# Minibinder mutations against very short patch repair endonuclease

The target is very short patch repair endonuclease.

Target sequence: MTDVLTKEQRSYNMSQIRSKWTKQEWVIHNYLKSQKIRHTMHPNIEGKPDIILKDSNTAIFLDGCFWHKCPKCFKMPRTRTDFWKNKITKNITNDKKTTNRLRKNGYRVVRVWEHEIKKIEKSDLLRVFRIV

Starting binder sequence: GSAAEELLRRKKMGLVALIKIIKRFVKKHPELVRALSRLKERAKTEDSPGVVEEVINEAIRAIENYEGIKESTRSLLVLMLILFRDHLKRVSQ

Predicted complex (target, then binder):
Amino acid sequence: MTDVLTKEQRSYNMSQIRSKWTKQEWVIHNYLKSQKIRHTMHPNIEGKPDIILKDSNTAIFLDGCFWHKCPKCFKMPRTRTDFWKNKITKNITNDKKTTNRLRKNGYRVVRVWEHEIKKIEKSDLLRVFRIV
Amino acid sequence: GSAAEELLRRKKMGLVALIKIIKRFVKKHPELVRALSRLKERAKTEDSPGVVEEVINEAIRAIENYEGIKESTRSLLVLMLILFRDHLKRVSQ
């Protein structure tokens, strides 16, 4: 009786979790999991980092290149320029505040651009892990 | 024991390989390349059980403190070292 909808509920719940994560979050999560690196995705802590590495107390932000004004990828939209400029400026200011707050709370903070997640995935790092 | 010695040897081999990867990202910065090469040699030759973690931590510090590399490169390399260190903690358990 207790589990009549459990399989459907579990499938639905997994679908909702996956739909809320970005592709880059799935890539890094699967990578960390495959290497047995203890981590928490979207931890409920001040600053709201994307990932905490538990063994090293490291907070990771996977910064969207548009929203956080990546020097390589960012292009200002051609319309509603003042709107976008203000929104992006608030994001950059918030980035600094959250980084400082997390460091003050004892975390090492690492910020990685979305376009650079591929460099981790494509590096020989997996081969290095296999040596050990 | 023999199993502990083999695990340390594998950790050293992995760290040496990782430092080689990292040096490719900073090849235009000869002072940093030399510092990383000295750390790599320490990992190869010292038999202290803590040498691998010590070298990792020193490599992180060298990269964090080196002026002249882009912040994106710094972040990527520090992350690679942190991931390797965390991986080693899980392998040791």
């Amino acid at each position: 009786m207790t589990d009549v909808l459990t399989k459907e509920q579990r499938s639905y719940n997994m679908s909702q979790i996956r739909s809320k994560w970005t592709k880059q979050e799935w890539v890094i999560h699967n990578y960390l999991k495959s290497q047995k690196i203890r981590h928490t995705m979207h931890p409920n802590i001040e600053g709201k980092p994307d990932i905490i590495l538990k063994d090293s107390n490291t907070a990771i932000f996977l910064d969207g290149c548009f929203w956080h004004k990546c020097p390589k990828c960012f292009k200002m939209p051609r319309t509603r320029t003042d709107f976008w400029k203000n929104k992006i400026t608030k994001n950059i200011t918030n980035d600094k505040k959250t980084t400082n707050r997390l460091r003050k709370n004892g975390y090492r903070v690492v910020r990685v651009w979305e376009h650079e997640i591929k460099k981790i995935e494509k590096s020989d790092l997996l081969r290095v892990f296999r040596i050990v | 024991g023999s199993a502990a010695e083999e695990l340390l040897r594998r950790k050293k081999m992995g760290l040496v390989a990782l430092i080689k990867i990292i040096k490719r990202f900073v090849k235009k910065h000869p002072e940093l390349v030399r510092a990383l090469s000295r750390l790599k040699e320490r990992a190869k030759t010292e038999d202290s059980p803590g040498v691998v973690e010590e070298v990792i931590n020193e490599a992180i510090r060298a990269i964090e403190n080196y002026e002249g590399i882009k912040e994106s490169t710094r972040s990527l390399l520090v992350l690679m070292l942190i991931l390797f260190r965390d991986h080693l903690k899980r392998v040791s358990q």

All structures and binding effects described here are computed predictions, not experimental findings.

## Variant 1

The predicted affinity of Ile21Phe+Arg24Lys+Leu88Asp comes out far behind that of the starting design, which remains the current lead. In the lead, binder Ile21 rests against target Asp124, Arg24 grazes the same residue, and Leu88 covers target Val132. The variant cannot be placed reliably on the target, so its contacts are unknown. Putting a carboxylate beside a nonpolar valine is one plausible cost.

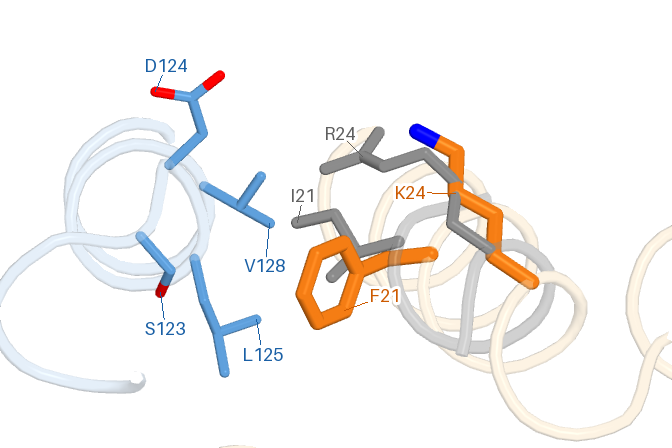
Ile21Phe and Arg24Lys near target Asp124, Leu125 and Val128, with old side chains gray, new ones orange and target residues blue. Here and below, any dashes link polar atoms that lie close in one sampled model; the discussion ignores those that don't recur across predictions.

## Variant 2

In simulations of the complex, Leu7Glu+Glu64Ser+Asp86Glu binds much less favorably than the current lead. Ser64, on binder helix 3, gives up the salt bridge to target Arg108. Binder Glu86 still hydrogen-bonds to target Ser56, but its longer side chain brings negative charge close to target Asp55. Either change could hurt, while binder position 7 loses only a marginal touch on target Val132.

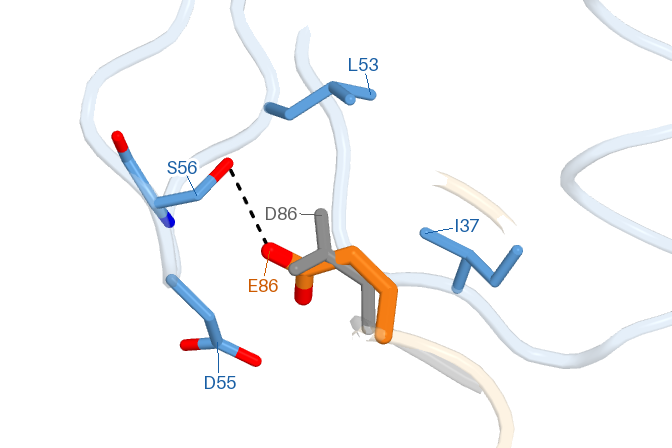
Asp86Glu with target Ile37, Leu53, Asp55 and Ser56.

## Variant 3

With Phe84Leu+Leu88Asn+Val91Pro, predicted affinity drops sharply. On binder helix 4, Phe84 spans target Val128, Phe129 and Val132, whereas leucine reaches only Phe129. Binder Asn88 and Pro91 largely let go of Val132. The likely cost is poorer coverage of this hydrophobic patch, and proline may also disturb the helix end.

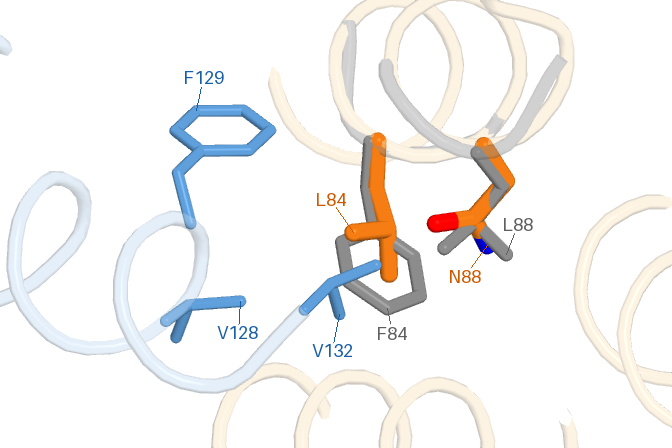
Phe84Leu and Leu88Asn with target Val128, Phe129 and Val132.

## Variant 4

Ala17Phe+Ile60Val+Arg90Ile gives a large predicted affinity loss. Phe17, on binder helix 1, gains packing along the target helix from Asp124 to Ile131, and position 60 still only brushes target Arg108. Binder Ile90 keeps target Lys36 but loses Arg38, and binder His87 loses its hydrogen bond to the target Gln35 backbone. The contacts do not clearly explain so large a drop.

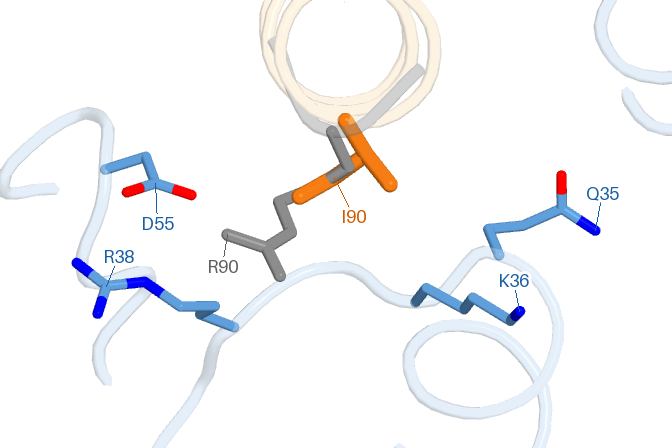
Arg90Ile with target Gln35, Lys36, Arg38 and Asp55.

## Variant 5

Set against the current lead, Glu64Asp+Leu88Trp comes out far behind in computed affinity. Binder Asp64 preserves the salt bridge to target Arg108, although binder Ile82 no longer lies against that arginine. Trp88 finds no stable contact where leucine met target Val132, and binder Phe84 also leaves this valine. The indole may be too bulky for the site.

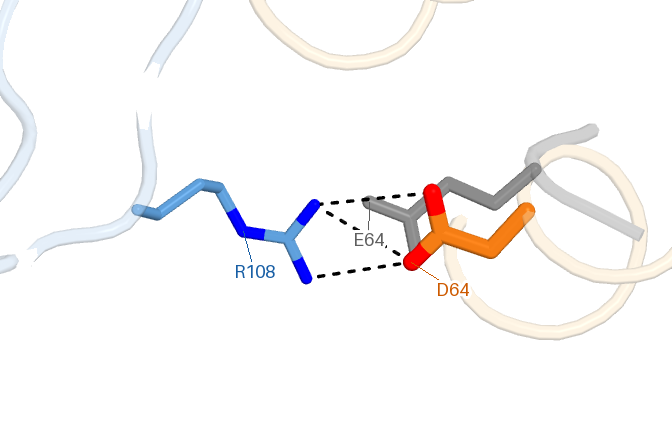
Glu64Asp with target Arg108.

## Variant 6

The modelled Arg24Leu+Ser75Gly+Arg90Lys variant binds less favorably than the current lead. Gly75 removes a hydrogen bond from binder helix 4 to the target Arg111 backbone, and Leu24 loses a faint contact with target Asp124. Binder Lys90 trades proximity to target Arg38 for a salt bridge with Asp55. That better charge pairing apparently fails to offset the losses, which may include helix stability at the glycine.

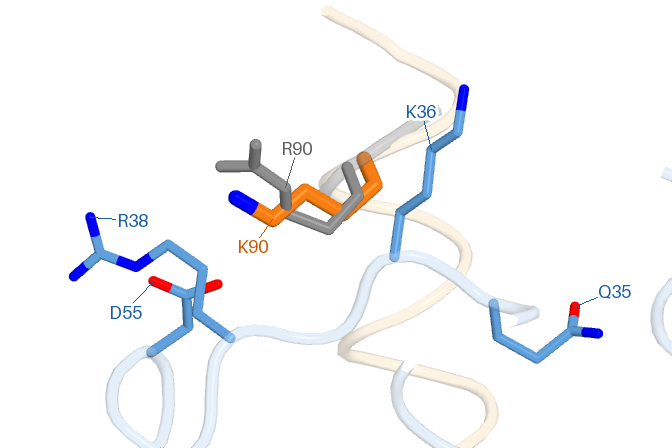
Arg90Lys with target Gln35, Lys36, Arg38 and Asp55.

## Variant 7

Where Met13Phe+Leu76Asn+Arg90Tyr is made, expected affinity falls steeply. In the lead, binder Met13 meets target Ile131, Leu76 meets target Lys119 and Ile120, and Arg90 lies along target Lys36 and Arg38. No dependable bound arrangement emerges for the variant. Polar asparagine may suit Ile120 poorly, but the new aromatic rings could also be responsible.

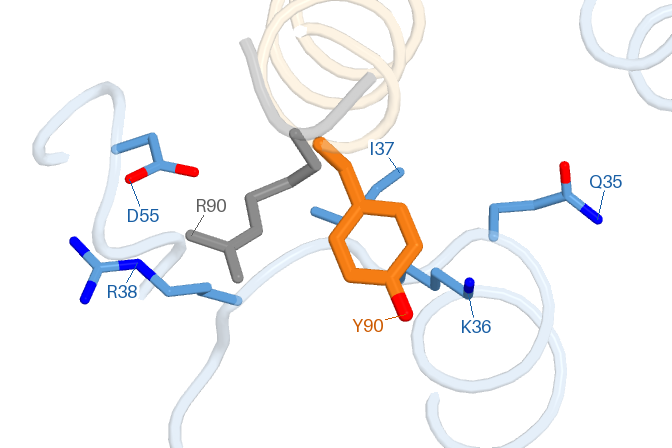
Arg90Tyr, overlaid on the current lead's pose, with target Lys36, Arg38 and Asp55.

## Variant 8

Met13Gly+Glu64Asp gives a predicted loss of affinity. Binder Gly13 hardly reaches target Ile131, which methionine covered, while Asp64 again pairs with target Arg108. Lost nonpolar packing is a reasonable explanation. However, Glu64Asp also appears in variant 5, so the shorter acid may carry its own cost despite keeping the bridge.

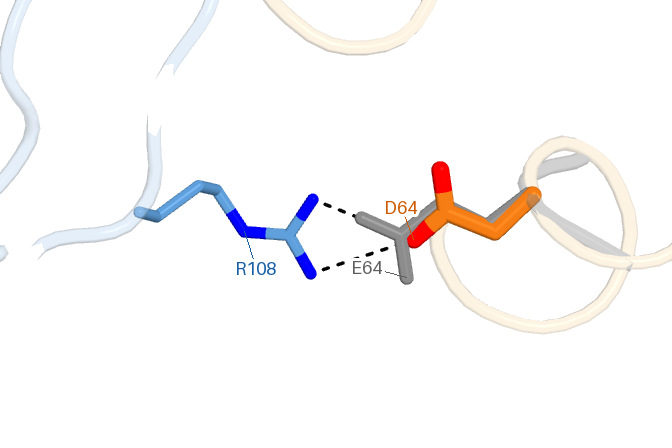
Glu64Asp beside target Arg108.

## Variant 9

The predicted affinity of Leu79Ile+Leu83Met+Arg90Lys comes out behind the current lead's. Binder Ile79 keeps target Ile60 but loses Ile120. Met83 shifts from target Ile37 and Leu53 to Tyr31, Leu32 and Phe129. Binder Lys90 touches target Lys36, this time without a salt bridge. These conservative mutations suggest that side-chain shape matters even when hydrophobicity and charge are retained.

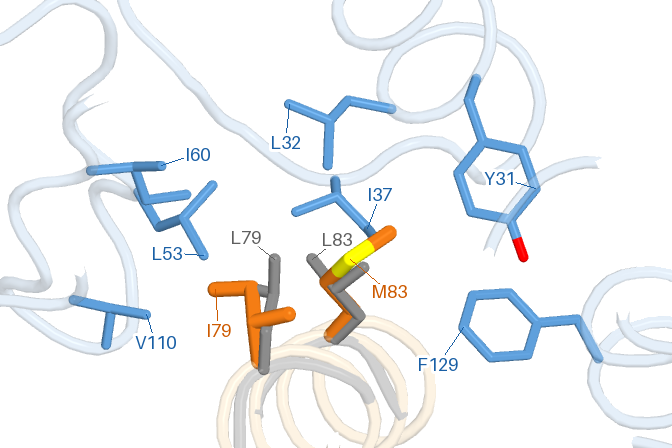
Leu83Met and Leu79Ile with target Tyr31, Leu32, Ile37, Leu53, Ile60 and Phe129.

## Variant 10

In simulations, Leu79Tyr+Phe84Val+His87Tyr binds far less favorably than the current lead. The lead's Leu79 sits against target Ile60 and Ile120, its Phe84 covers the patch around target Phe129, and its His87 hydrogen-bonds to the backbones of target Gln35 and Phe129. The variant's placement is too uncertain to assign contacts. Crowding at position 79 or underfilling at 84 is plausible, but no mutation is isolated.

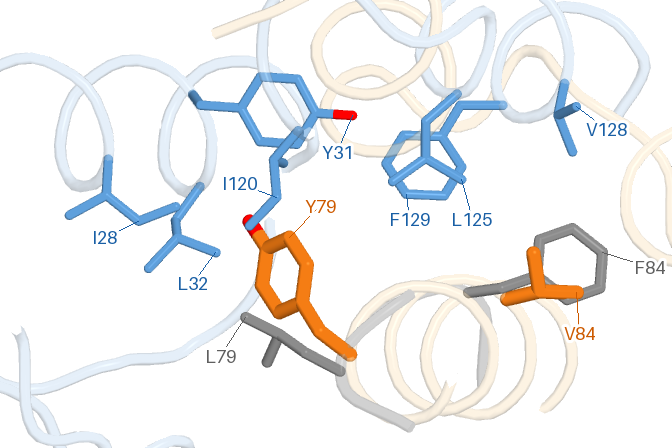
Leu79Tyr and Phe84Val, overlaid on the current lead's pose, with target Ile120, Leu125, Val128 and Phe129.

## Variant 11

With Arg10Val+Ala17Glu+Leu83Val, computed affinity falls a long way. Binder Val10 gains packing against target Ile131 and Val132, and Glu17 also meets Ile131. Binder Val83 keeps target Ile37 but exchanges Leu53 for Leu32 and Phe129. The added contacts may be outweighed by a charge against nonpolar surface or by the smaller side chain at position 83.

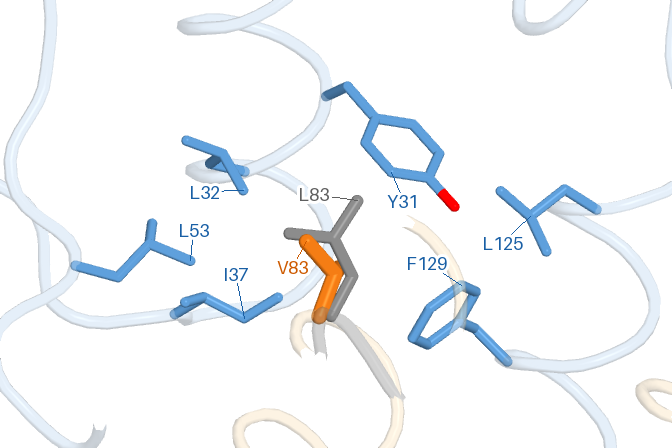
Leu83Val with target Leu32, Ile37, Leu53 and Phe129.

## Variant 12

Leu18Gln+Glu64Leu+Phe84Met leads to a large loss in predicted affinity. No trustworthy complex is obtained, so any explanation rests on the lead's contacts. Binder Leu64 cannot form the salt bridge to target Arg108, Met84 removes the ring next to target Phe129, and Gln18 puts a polar group near target Leu125 and Val128. Each could contribute.

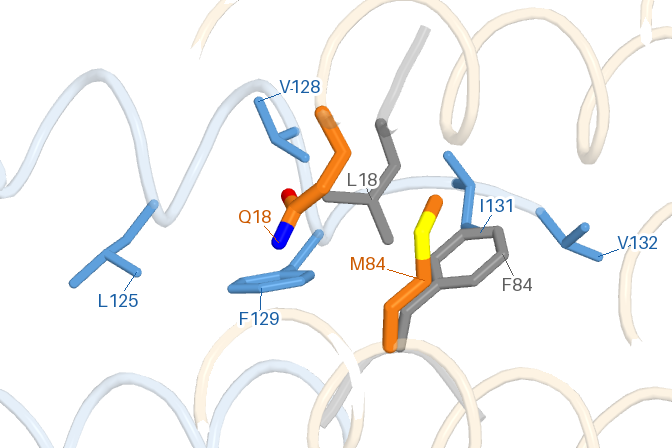
Phe84Met and Leu18Gln with target Leu125, Val128, Phe129 and Val132.

## Variant 13

The predicted affinity of Phe25Lys+His87Tyr comes out ahead, and this variant becomes the current lead. Binder Tyr87 keeps histidine's packing with target Ile37 and Phe129 and its hydrogen bond to the Phe129 backbone. It loses the hydrogen bond to target Gln35 but now rests against both Gln35 and Val132. Binder Arg10 also settles onto target Val132, and Leu18 onto target Leu125 and Val128.

The larger ring probably fills this site better, which suggests that variant 10 suffers from its other mutations. Binder Lys25 has no lasting target contact, but an indirect contribution through helix 1 cannot be excluded.

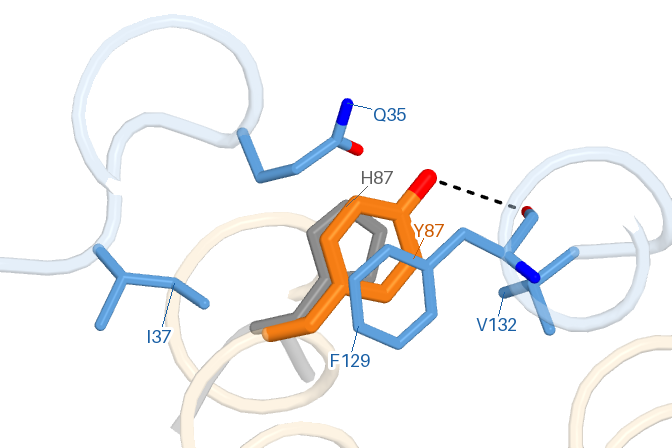
His87Tyr with target Gln35, Ile37, Phe129 and Val132.

## Variant 14

In the modelled complex, Leu7Phe+Ile21Val+Lys89Arg binds less favorably than the current lead. Binder position 7 still skims target Val132, Val21 still meets target Asp124, and Arg89 keeps the hydrogen bond to the target Asp55 backbone. These unchanged contacts do not explain the decline.

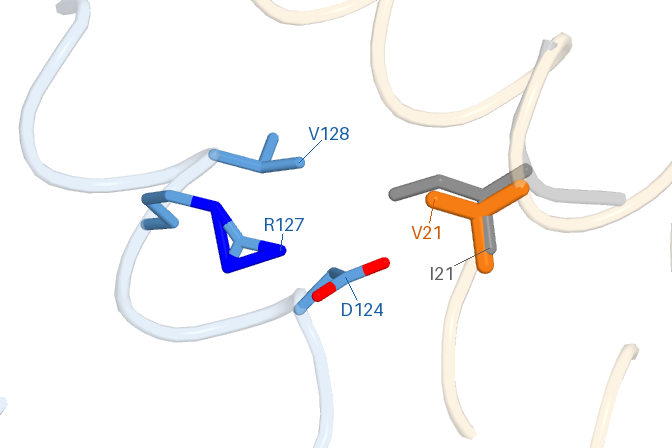
Ile21Val with target Asp124, Arg127 and Val128.

## Variant 15

Where Gly1Met+Ser72Arg+Ser75Asp is made, predicted affinity climbs, and the variant becomes the current lead. In the previous lead, Ser72 on binder helix 4 only grazes target Trp113 and Glu116. Arginine reaches a salt bridge with target Asp63 and lies against Trp113 and Arg111, despite the latter's like charge. Binder Asp75 retains the hydrogen bond to the target Arg111 backbone and adds packing with Val110.

Binder Met1 makes no stable target contact. The gain therefore probably comes from positions 72 and 75, though their shares cannot be separated.

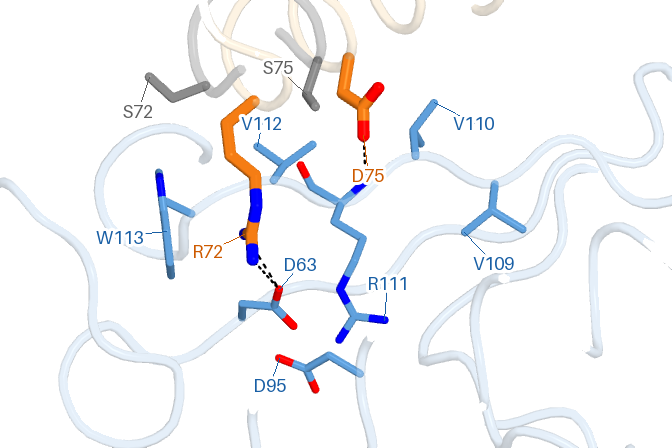
Ser72Arg and Ser75Asp with target Asp63, Val110, Arg111 and Trp113.

## Variant 16

Gly14Asp+Glu64Gln+Asp75Gly gives a large predicted affinity loss and is not carried forward. Neutral binder Gln64 loses the salt bridge to target Arg108, and Gly75 gives up the backbone hydrogen bond to target Arg111 and most contact with Val110. Binder Asp14 brings a charge near target Ile131, which binder Met13 no longer covers. A new salt bridge from binder Arg72 to target Asp95 apparently cannot compensate.

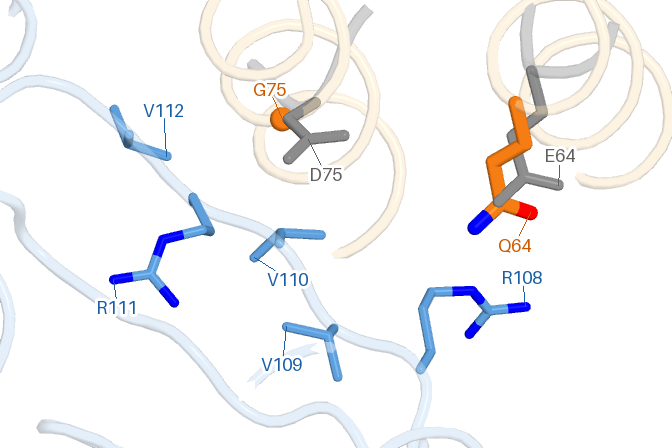
Asp75Gly and Glu64Gln with target Arg108, Val110 and Arg111.

## Final design

The best design is variant 15, which carries Gly1Met+Phe25Lys+Ser72Arg+Ser75Asp+His87Tyr. It is predicted to bind far better than the starting design, and its interface is modelled with confidence.

Final binder sequence: MSAAEELLRRKKMGLVALIKIIKRKVKKHPELVRALSRLKERAKTEDSPGVVEEVINEAIRAIENYEGIKERTRDLLVLMLILFRDYLKRVSQ

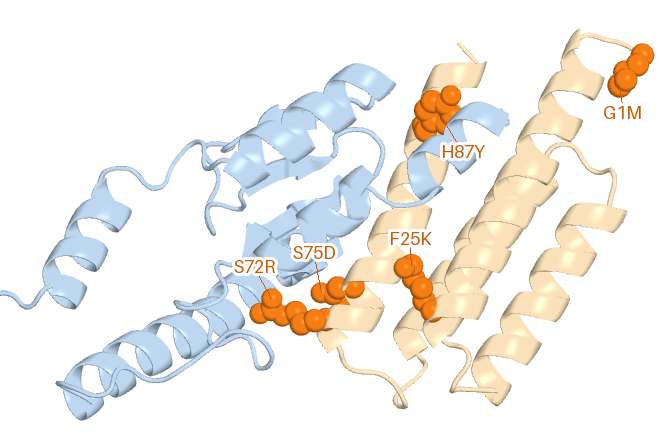
The whole final complex, with the target pale blue, the binder pale orange and side chains that differ from the start as orange spheres.

## What this target wants from a binder

The predictions favor an interface carried by binder helix 4, with a closely fitted hydrophobic center. Leu79 meets target Ile60, Leu83 meets target Leu53 and Leu125, and Phe84 spans target Val128, Phe129 and Val132. Binder Tyr87 combines aromatic packing with a backbone hydrogen bond, while Leu88 and Val91 cover target Val132. From helix 1, Met13, Leu18 and Ile21 add nonpolar side chains along the target's last helix.

Around this center, the predictions favor glutamate at binder position 64 for target Arg108, arginine at 72 for target Asp63 and Trp113, and aspartate at 75 for the target Arg111 backbone. Binder Asp86 and Lys89 hydrogen-bond to the target's Asp55–Ser56 loop, and the long Arg90 side chain lies along target Lys36 and Arg38.

Because mutations are always tested in groups, these preferences are inferences. The predictions argue against removing the charge at binder position 64, placing glycine at 13 or 75, shrinking Phe84, reshaping the leucines at 79, 83 and 88, and putting acids at 14, 17 or 88 beside the target's hydrophobic patch.